# Mutating a minibinder against a phycobilisome protein

We began with a helical minibinder of 71 residues, lying against a largely helical face of its target, a phycobilisome protein.

The starting design: MKPLELFLKALEIIRETKNPENVEEATKEIKELIEEFEKSLGDSEEEKKKFKEVKLQIEYLLSEFEYLYKK

The target: MNRDDLIRSAGGLAQPQADAAEEFQQKMDALAAELNRQMLQRPDLERLIGPDNQEMMQDNSRNFCRFMSSQFRAYEPVALVETALWVFRAYRAHGFQITYWPAYLDTFAEISRAQLSGKAFGQIYPFLEWLILQIPALVAISDQELAQPLPEDLPHE

The predicted pose of the binder on its target:
């Protein structure tokens, strides 16, 4: 699967209705706080995120929720894919393990199921499911960008 | 220029940044692009709403960009 295939696949996701997007926006700070609380309680957290990255993870949970809330209000598949590819590269460069993503996204999906209305969860879950299902492709493509001889704008050559 | 194009330009500047000493210059360039785009907006509330969402998405990219190069 290549970058164009990811964008085409993301194009199949439907923008949530306005009331579902508004509910997510109103609840997103609580969702991010619960995600951080549960992730911080994991006995394996330091293995997943590397040393000294707890504040980065916590800030990124809030930023992730803000980004997803924005996508739910004005969905752009290209922006979703390109952001995911860049974030996967950035986190790998900073010491996050590949197995972080399924642990994190599964935890967020469970929290969202418990705290969102059935309607809102039904409309936002396809995005979370898409991210989870595409982890192997996101890793593979982002790792190729790190390994390729590229302009000096990358952290590694 | 469309809001998606603003997003992709911001991402390109981030990807082309060569080392940590250029992070502040790249961030400034991106903020200038956002300001220039905002000045070119018409009166449409839909365009203003779309711009606000793209700006939030770029701010997410900038926060991750800073973590990549800063401690």
């Amino acid at each position: 699967m290549n970058r164009d295939d990811l964008i085409r696949s993301a194009g199949g996701l439907a923008q949530p209705q306005a009331d579902a997007a508004e509910e997510f926006q109103q609840k997103m700070d609580a969702l991010a706080a619960e995600l951080n609380r549960q992730m911080l309680q994991r006995p394996d957290l330091e293995r997943l995120i590397g040393p000294d990255n707890q504040e980065m993870m916590q800030d990124n949970s809030r930023n992730f929720c803000r980004f997803m809330s924005s996508q739910f209000r004005a969905y752009e598949p290209v922006a979703l894919v390109e952001t995911a590819l860049w974030v996967f590269r950035a986190y790998r460069a900073h010491g996050f393990q590949i197995t972080y993503w399924p642990a994190y996204l599964d935890t967020f999906a469970e929290i969202s199921r418990a705290q969102l209305s059935g309607k809102a969860f039904g409309q936002i879950y396809p995005f979370l499911e898409w991210l989870i299902l595409q982890i192997p492709a996101l890793v593979a493509i982002s790792d190729q960008e790190l390994a390729q001889p590229l302009p000096e704008d990358l952290p590694h050559e | 220029m469309k809001p998606l194009e603003l997003f992709l330009k911001a991402l390109e500047i981030i990807r082309e940044t060569k080392n940590p000493e250029n992070v502040e210059e790249a961030t400034k360039e991106i903020k200038e692009l956002i300001e220039e785009f905002e000045k070119s907006l018409g009166d449409s509330e839909e365009e203003k709403k779309k711009f606000k969402e793209v700006k939030l998405q770029i701010e997410y990219l900038l926060s991750e960009f800073e973590y990549l190069y800063k401690k």

Every structure and every change in binding here was computed, not measured.

The binder met the target with its first and third helices. From helix 1, Leu4, Phe7 and Leu8 covered the target's Val78 and Ala79, while Arg15 reached the target's Glu145. Helix 3 ran from the target's Glu76 and Arg73, past Ser70 and Phe67, to Met56. Hydrophobic side chains from both helices gathered around the target's Trp86. This was our first working design, meaning the best so far, on which new mutations were made and against which they were judged.

## L4Y/K70S

On a quick pass, L4Y/K70S seemed to hurt predicted binding. The binder's Leu4 had rested on the target's Val78, and tyrosine kept that contact while extending to Glu76. Binder position 70, in a loop, made no lasting contact as either lysine or serine. The contacts did not explain the decline, and this design could not separate the two mutations. We kept neither.

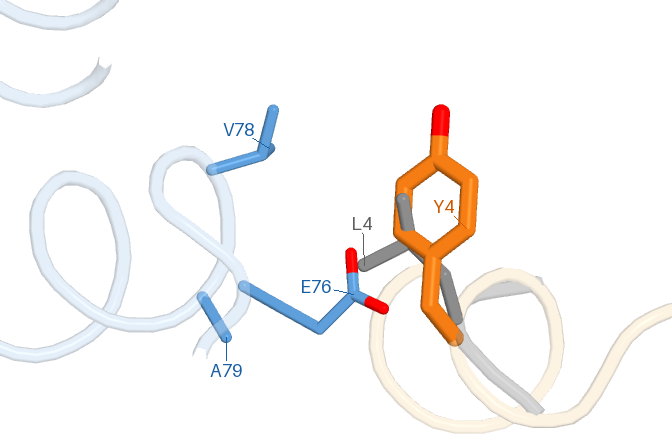
L4Y, with the old side chain in gray, the new one in orange, and the target's Glu76, Val78 and Ala79 in blue. Dashes in these pictures mark polar contacts in a single prediction; the text follows the consensus of the predictions, so the two can differ.

## R15Y

The R15Y variant's modelled grip on the target was looser than before. The binder's Arg15 had formed a salt bridge with the target's Glu145, although it also sat near the positive Arg3 and Arg89. Tyrosine removed that crowding of like charges, lay against the target's Trp86 and Arg89, and hydrogen-bonded to Glu145. Apparently the salt bridge was worth more than all of this, and Arg15 stayed.

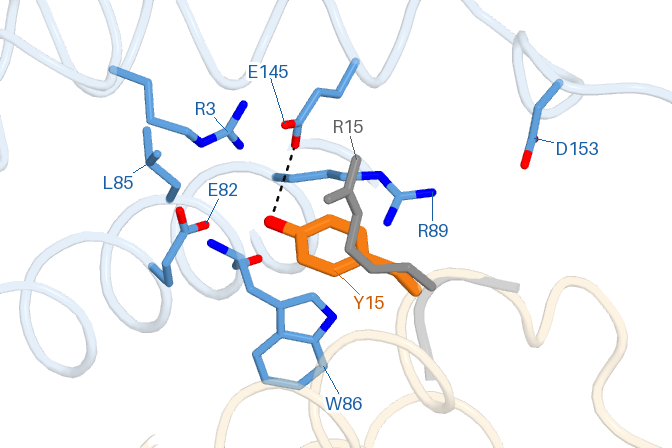
R15Y among the target's Arg3, Trp86, Arg89 and Glu145.

## E53F/L61F

Introducing E53F/L61F into helix 3 sharply decreased the binder's predicted affinity. Its Glu53 had made a salt bridge to the target's Arg73 and hydrogen bonds to Ser70, while its Leu61 had nestled against the target's Thr83 and Trp86. The variant could not be placed reliably, so we had no new contacts to read. Phenylalanine cannot supply glutamate's polar interactions, and it may also have crowded the leucine's site, but either mutation could have been responsible. Both were dropped.

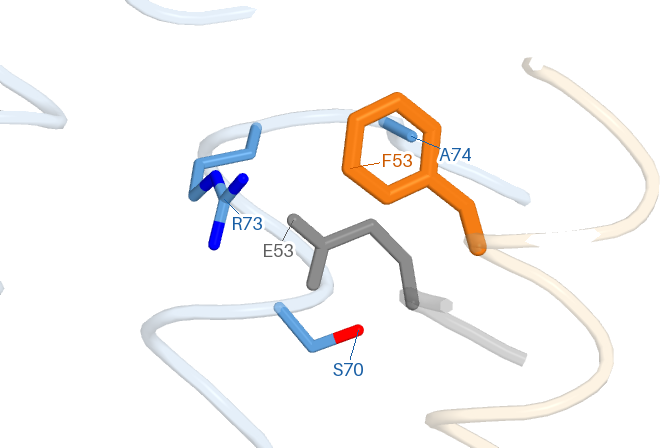
E53F beside the target's Ser70, Arg73 and Ala74.

## F7W

In the F7W variant, the binder's computed hold on the target was weaker. Phe7, in helix 1, had sat on the target's Ala79, and tryptophan reached further, to Glu82 and Thr83. The binder's Tyr60 also gained a hydrogen bond to the target's Asn60. But its Leu4 and Leu8 both came away from the target's Val78, which suggested that the larger ring had levered up that end of the helix. We kept Phe7.

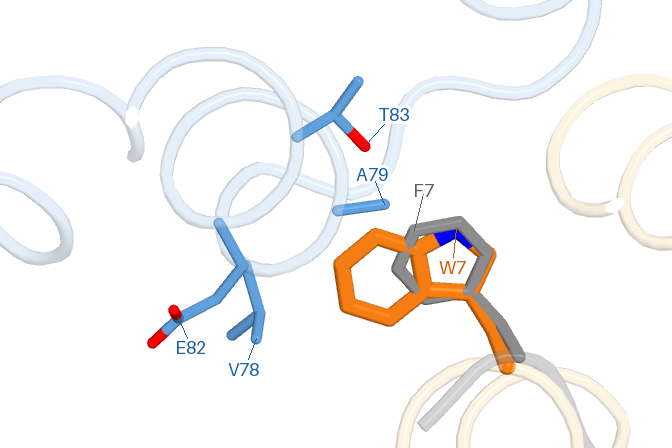
F7W with the target's Val78, Ala79, Glu82 and Thr83.

## Y60K

At first look, Y60K seemed to hurt predicted binding badly. In the middle of helix 3, Tyr60 had lain among the target's Asn63, Phe64, Phe67, Thr83 and Val87. With lysine there, the binder's position became uncertain. A flexible, charged chain was probably a poor substitute for a ring on that largely nonpolar patch, and the working design stayed as it was.

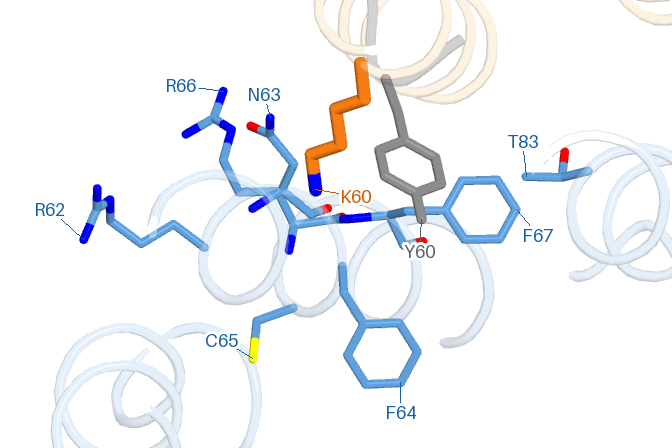
Y60K, laid onto the earlier design's pose, with target residues including Asn63, Phe64, Arg66 and Phe67.

## F7V

The F7V variant's predicted grip was far looser than before. Where the binder's Phe7 had covered the target's Ala79, valine gave no trustworthy arrangement of the complex. Since tryptophan had also fared worse, the likely lesson was one of fit: valine filled too little space and tryptophan too much. Phenylalanine remained.

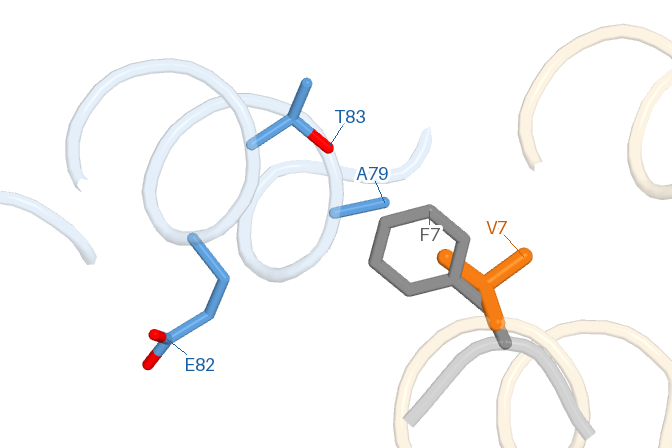
F7V near the target's Ala79, Glu82 and Thr83.

## L56H

Introducing L56H decreased the binder's expected affinity. Leu56, in helix 3, had only grazed the target's Ser70 and Arg73, and histidine just brushed Ser70. Such marginal contacts explained little, though histidine's weaker tendency to form a helix may have mattered. We left the leucine in place.

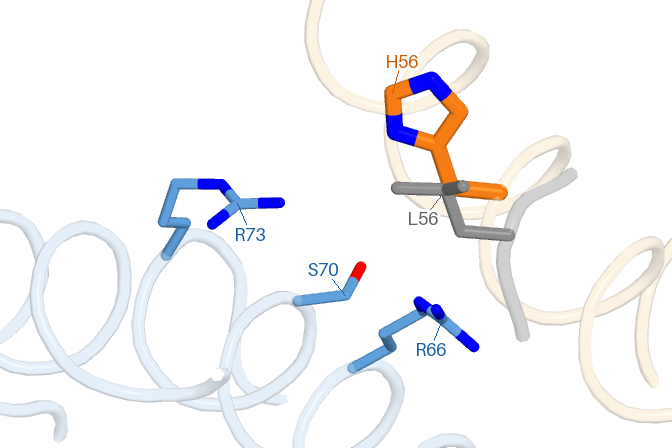
L56H alongside the target's Arg66, Ser70 and Arg73.

## R15E/Q57V

In the R15E/Q57V variant, the modelled hold on the target was weaker. Reversing the charge at binder position 15 exchanged the salt bridge with the target's Glu145 for one with Arg89, and added contact with Trp86. In helix 3, Gln57 had hydrogen-bonded to the target's Ser70 and Gln71 while touching Phe67, and valine kept only the Phe67 contact.

Elsewhere, the binder's Phe7 reached the target's Glu82, and its Lys49 bonded to the backbone of the target's Arg73. Its Glu53, however, lost a backbone hydrogen bond with the target's Ser70, and its Leu61 left the target's Thr83. We could not assign the loss to either mutation, and neither went forward.

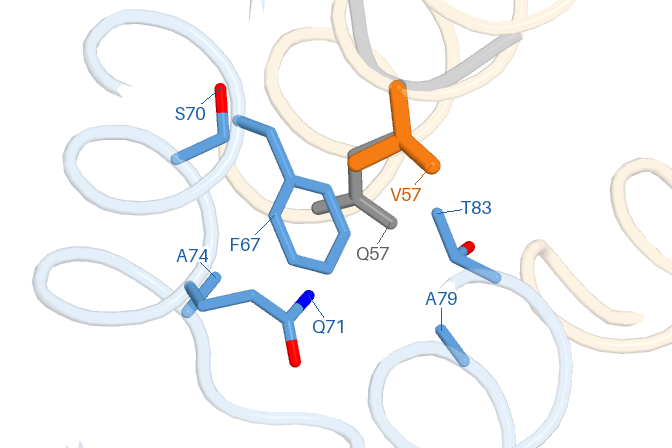
Q57V with target residues including Phe67, Ser70 and Gln71.

## Q57I

A quick pass on Q57I suggested that it hurt predicted binding. Like valine, isoleucine touched the target's Phe67 but gave up glutamine's contacts with Ser70 and Gln71. In helix 1, Phe7 gained the target's Glu82, Leu8 lost the target's Val78, and Arg15 was no longer close to the target's Arg89. Valine and isoleucine both branch next to the backbone, a shape that may have suited this helical site poorly. Gln57 stayed.

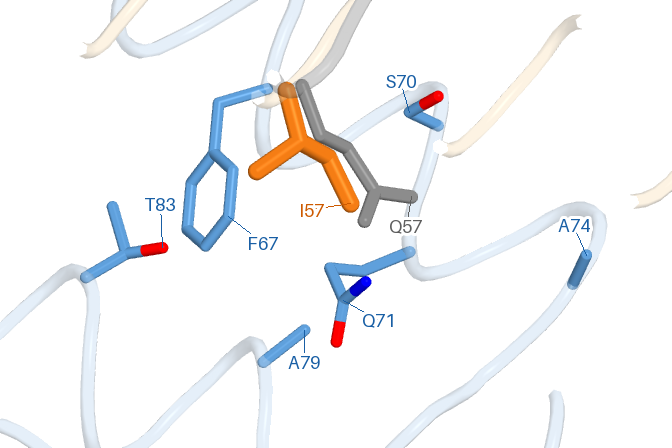
Q57I facing the target's Phe67, Ser70, Gln71 and Ala74.

## Q57M/S63Q

The Q57M/S63Q variant's computed grip was far tighter than before. The binder's Met57 gave up glutamine's hydrogen bonds but lay along the target's Phe67, Ser70 and Gln71. Its long, unbranched chain may have followed a surface that valine and isoleucine could not. Further along helix 3, Ser63 had hydrogen-bonded to the target's Asn63, whereas the new glutamine only skimmed that residue and Arg66.

The neighbors adjusted too. The binder's Phe7 reached the target's Phe67, and its Leu8 reached the target's Glu82. Its Tyr60 traded the target's Asn63 and Thr83 for Arg66, and its Glu53 lost the backbone hydrogen bond with the target's Ser70. The credit belonged to the pair of mutations, and this became the working design.

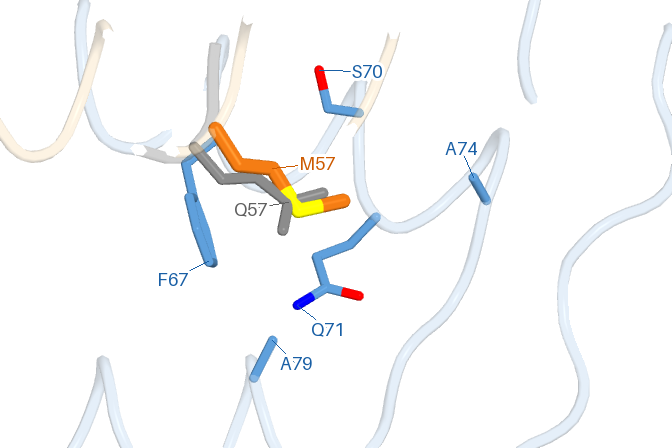
Q57M beside the target's Phe67, Ser70 and Gln71.

## M57Q/Y67W

Introducing M57Q/Y67W left the predicted affinity about unchanged. Back at binder position 57, glutamine recovered its hydrogen bonds to the target's Ser70 and Gln71, and the binder's Glu53 regained its backbone bond. Near the end of helix 3, Tyr67 had rested on the target's Met56 and bonded to its backbone. Tryptophan spread across the target's Glu55, Met56 and Asp59 and hydrogen-bonded to Asp59, while the binder's Leu68 lost touch with Met56.

So methionine was not indispensable. Perhaps tryptophan made up for its removal, or perhaps the binder's Gln63 had contributed more than its light contacts implied. With no clear gain, we stayed with Q57M/S63Q.

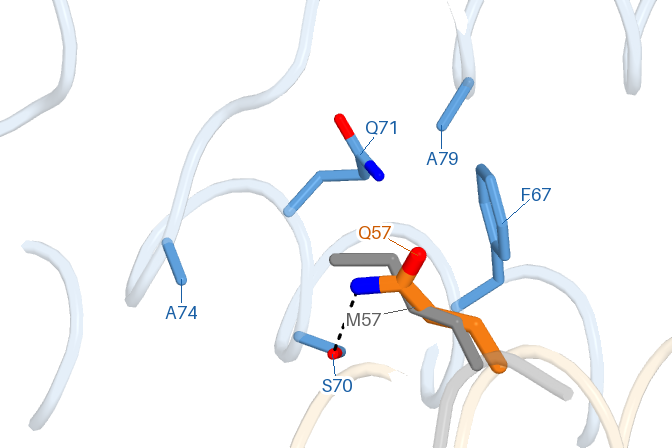
M57Q with the target's Phe67, Ser70 and Gln71.

## R15Y on the Q57M/S63Q background

With R15Y in this setting, the binder's modelled hold was much weaker. Tyrosine again lay against the target's Trp86 and Arg89, but this time no hydrogen bond replaced the salt bridge to Glu145. The binder's Leu8 also left the target's Glu82, and its Tyr67 lost the bond to the target's Met56, although its Tyr60 picked up the target's Asn63 and Phe64. The result again pointed to the value of the salt bridge, and we kept arginine.

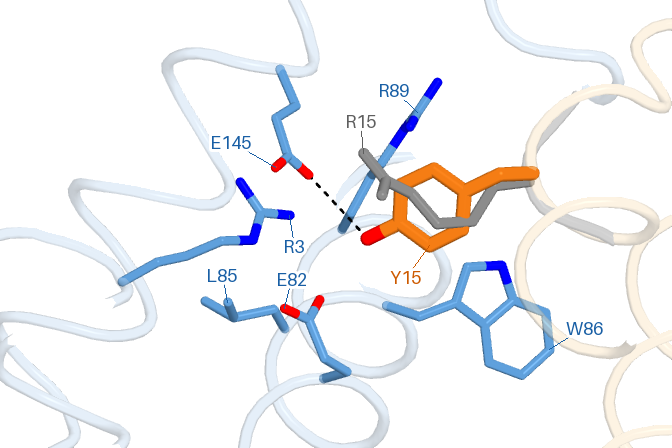
R15Y near the target's Arg3, Glu82, Trp86, Arg89 and Glu145.

## Y60E

On a quick reading, Y60E seemed to hurt computed binding severely. The binder's Tyr60 had leaned on the target's Arg66 and Phe67. Glutamate formed a salt bridge with that arginine but lost the phenylalanine, and the binder's Leu8 slipped off the target's Glu82. Both charges had now fared badly at binder position 60, which suggested that the site favored an uncharged ring. Tyrosine stayed.

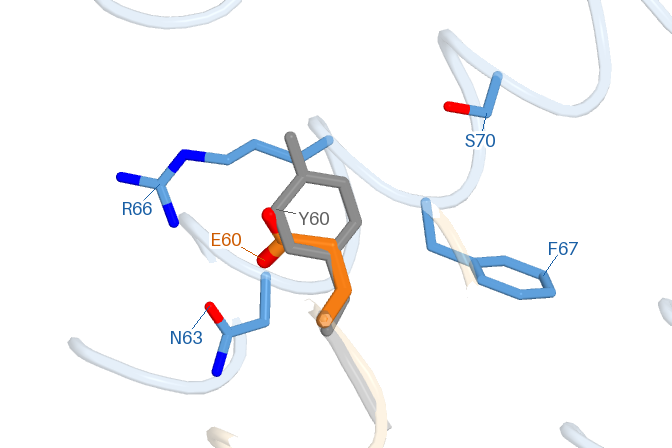
Y60E among the target's Asn63, Arg66, Phe67 and Ser70.

## L8T/R15A

The L8T/R15A variant's predicted grip was looser than before. Both mutations shortened side chains in helix 1. Leu8 had covered the target's Val78 and Glu82, while threonine scarcely reached Val78. Alanine at position 15 lost the salt bridge to the target's Glu145 and made only glancing contact with Trp86 and Arg89. Either loss could have accounted for the result, and both mutations were set aside.

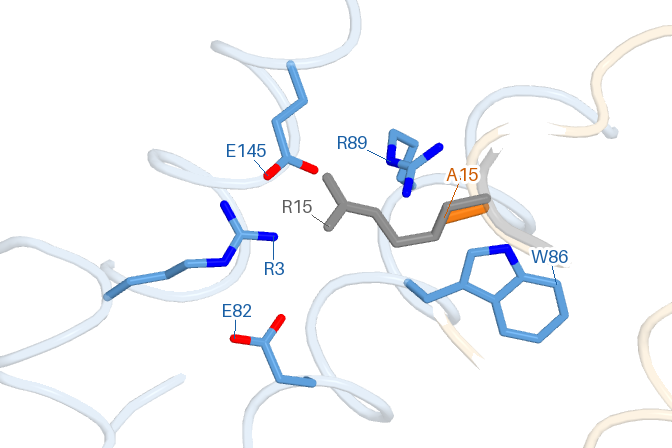
R15A with the target's Arg3, Trp86, Arg89 and Glu145.

## Y67I

Introducing Y67I increased the binder's expected affinity. Isoleucine gave up tyrosine's hydrogen bond to the backbone of the target's Met56, but stayed against that residue and also met Asp59. The binder's Lys18 came near the target's Arg89, a pairing of like charges that was unlikely to help. A compact hydrophobic side chain may simply have fitted this end of the interface better. Y67I joined Q57M/S63Q in the working design.

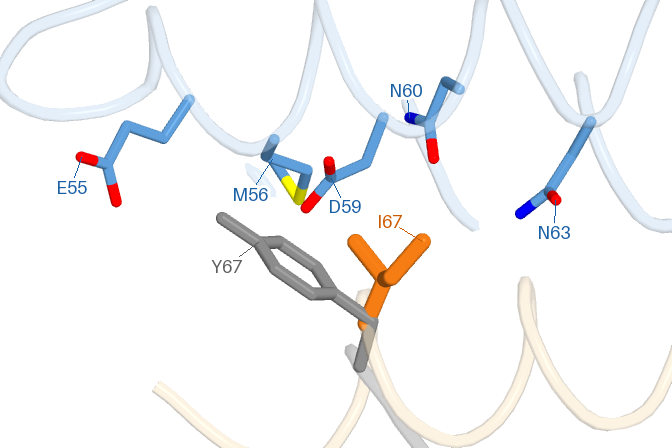
Y67I beside the target's Glu55, Met56, Asp59 and Asn60.

## L4Y

In the L4Y variant, the computed hold on the target was weaker. By now the binder's Leu4 touched both Glu76 and Val78 of the target, and tyrosine kept only Glu76. The binder's Lys50 also lost its hydrogen bond to the backbone of the target's Tyr75. Made alone this time, the mutation echoed L4Y/K70S, suggesting that the larger, more polar ring fitted less well than leucine. We kept Leu4.

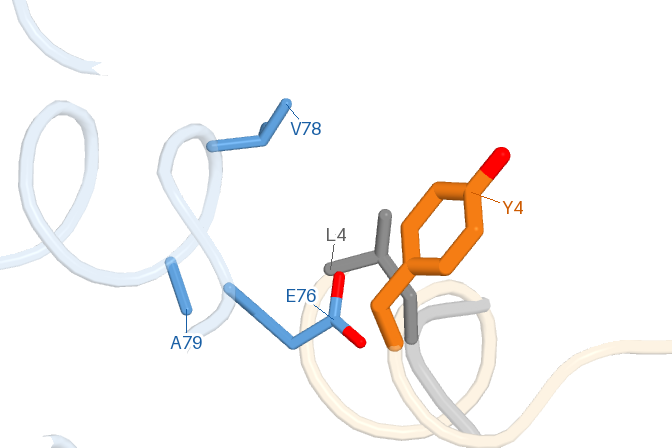
L4Y next to the target's Glu76, Val78 and Ala79.

## The final design: Q57M/S63Q/Y67I

The best design overall carried Q57M/S63Q/Y67I, all in helix 3, and was predicted to bind far better than the starting design.

Its sequence: MKPLELFLKALEIIRETKNPENVEEATKEIKELIEEFEKSLGDSEEEKKKFKEVKLMIEYLLQEFEILYKK

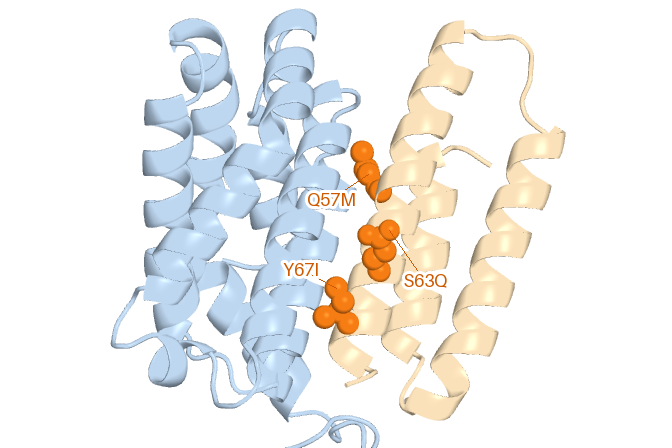
The whole final complex, with the target in pale blue, the binder in pale orange, and the side chains that differ from the start as orange spheres.

So what did this target want from a binder? In helix 1, the predictions favored leucines at positions 4 and 8 over the target's Val78, although position 8 was changed only in a pair. They favored phenylalanine at 7 over a larger or smaller residue, and arginine at 15 to pair with the target's Glu145, despite the positive charges nearby.

In helix 3, they favored tyrosine at 60 against the target's Phe67, and isoleucine over tyrosine at 67, beside the target's Met56. Position 57 did best with a long, unbranched side chain, in designs that also had glutamine at 63. The binder's Glu53 held the target's Ser70 and Arg73, while its Leu11, Ile14, Leu61, Phe65 and Leu68 surrounded the target's Trp86, though none of these was tested alone.

The predictions argued against a charge at binder position 60, branching next to the backbone at 57, tyrosine at 4 or 15, histidine at 56, and phenylalanines at 53 and 61 together. Overall, they favored well-fitted hydrophobic side chains flanked by the existing salt bridges, and a new hydrogen bond or charge pair was no guarantee of improvement.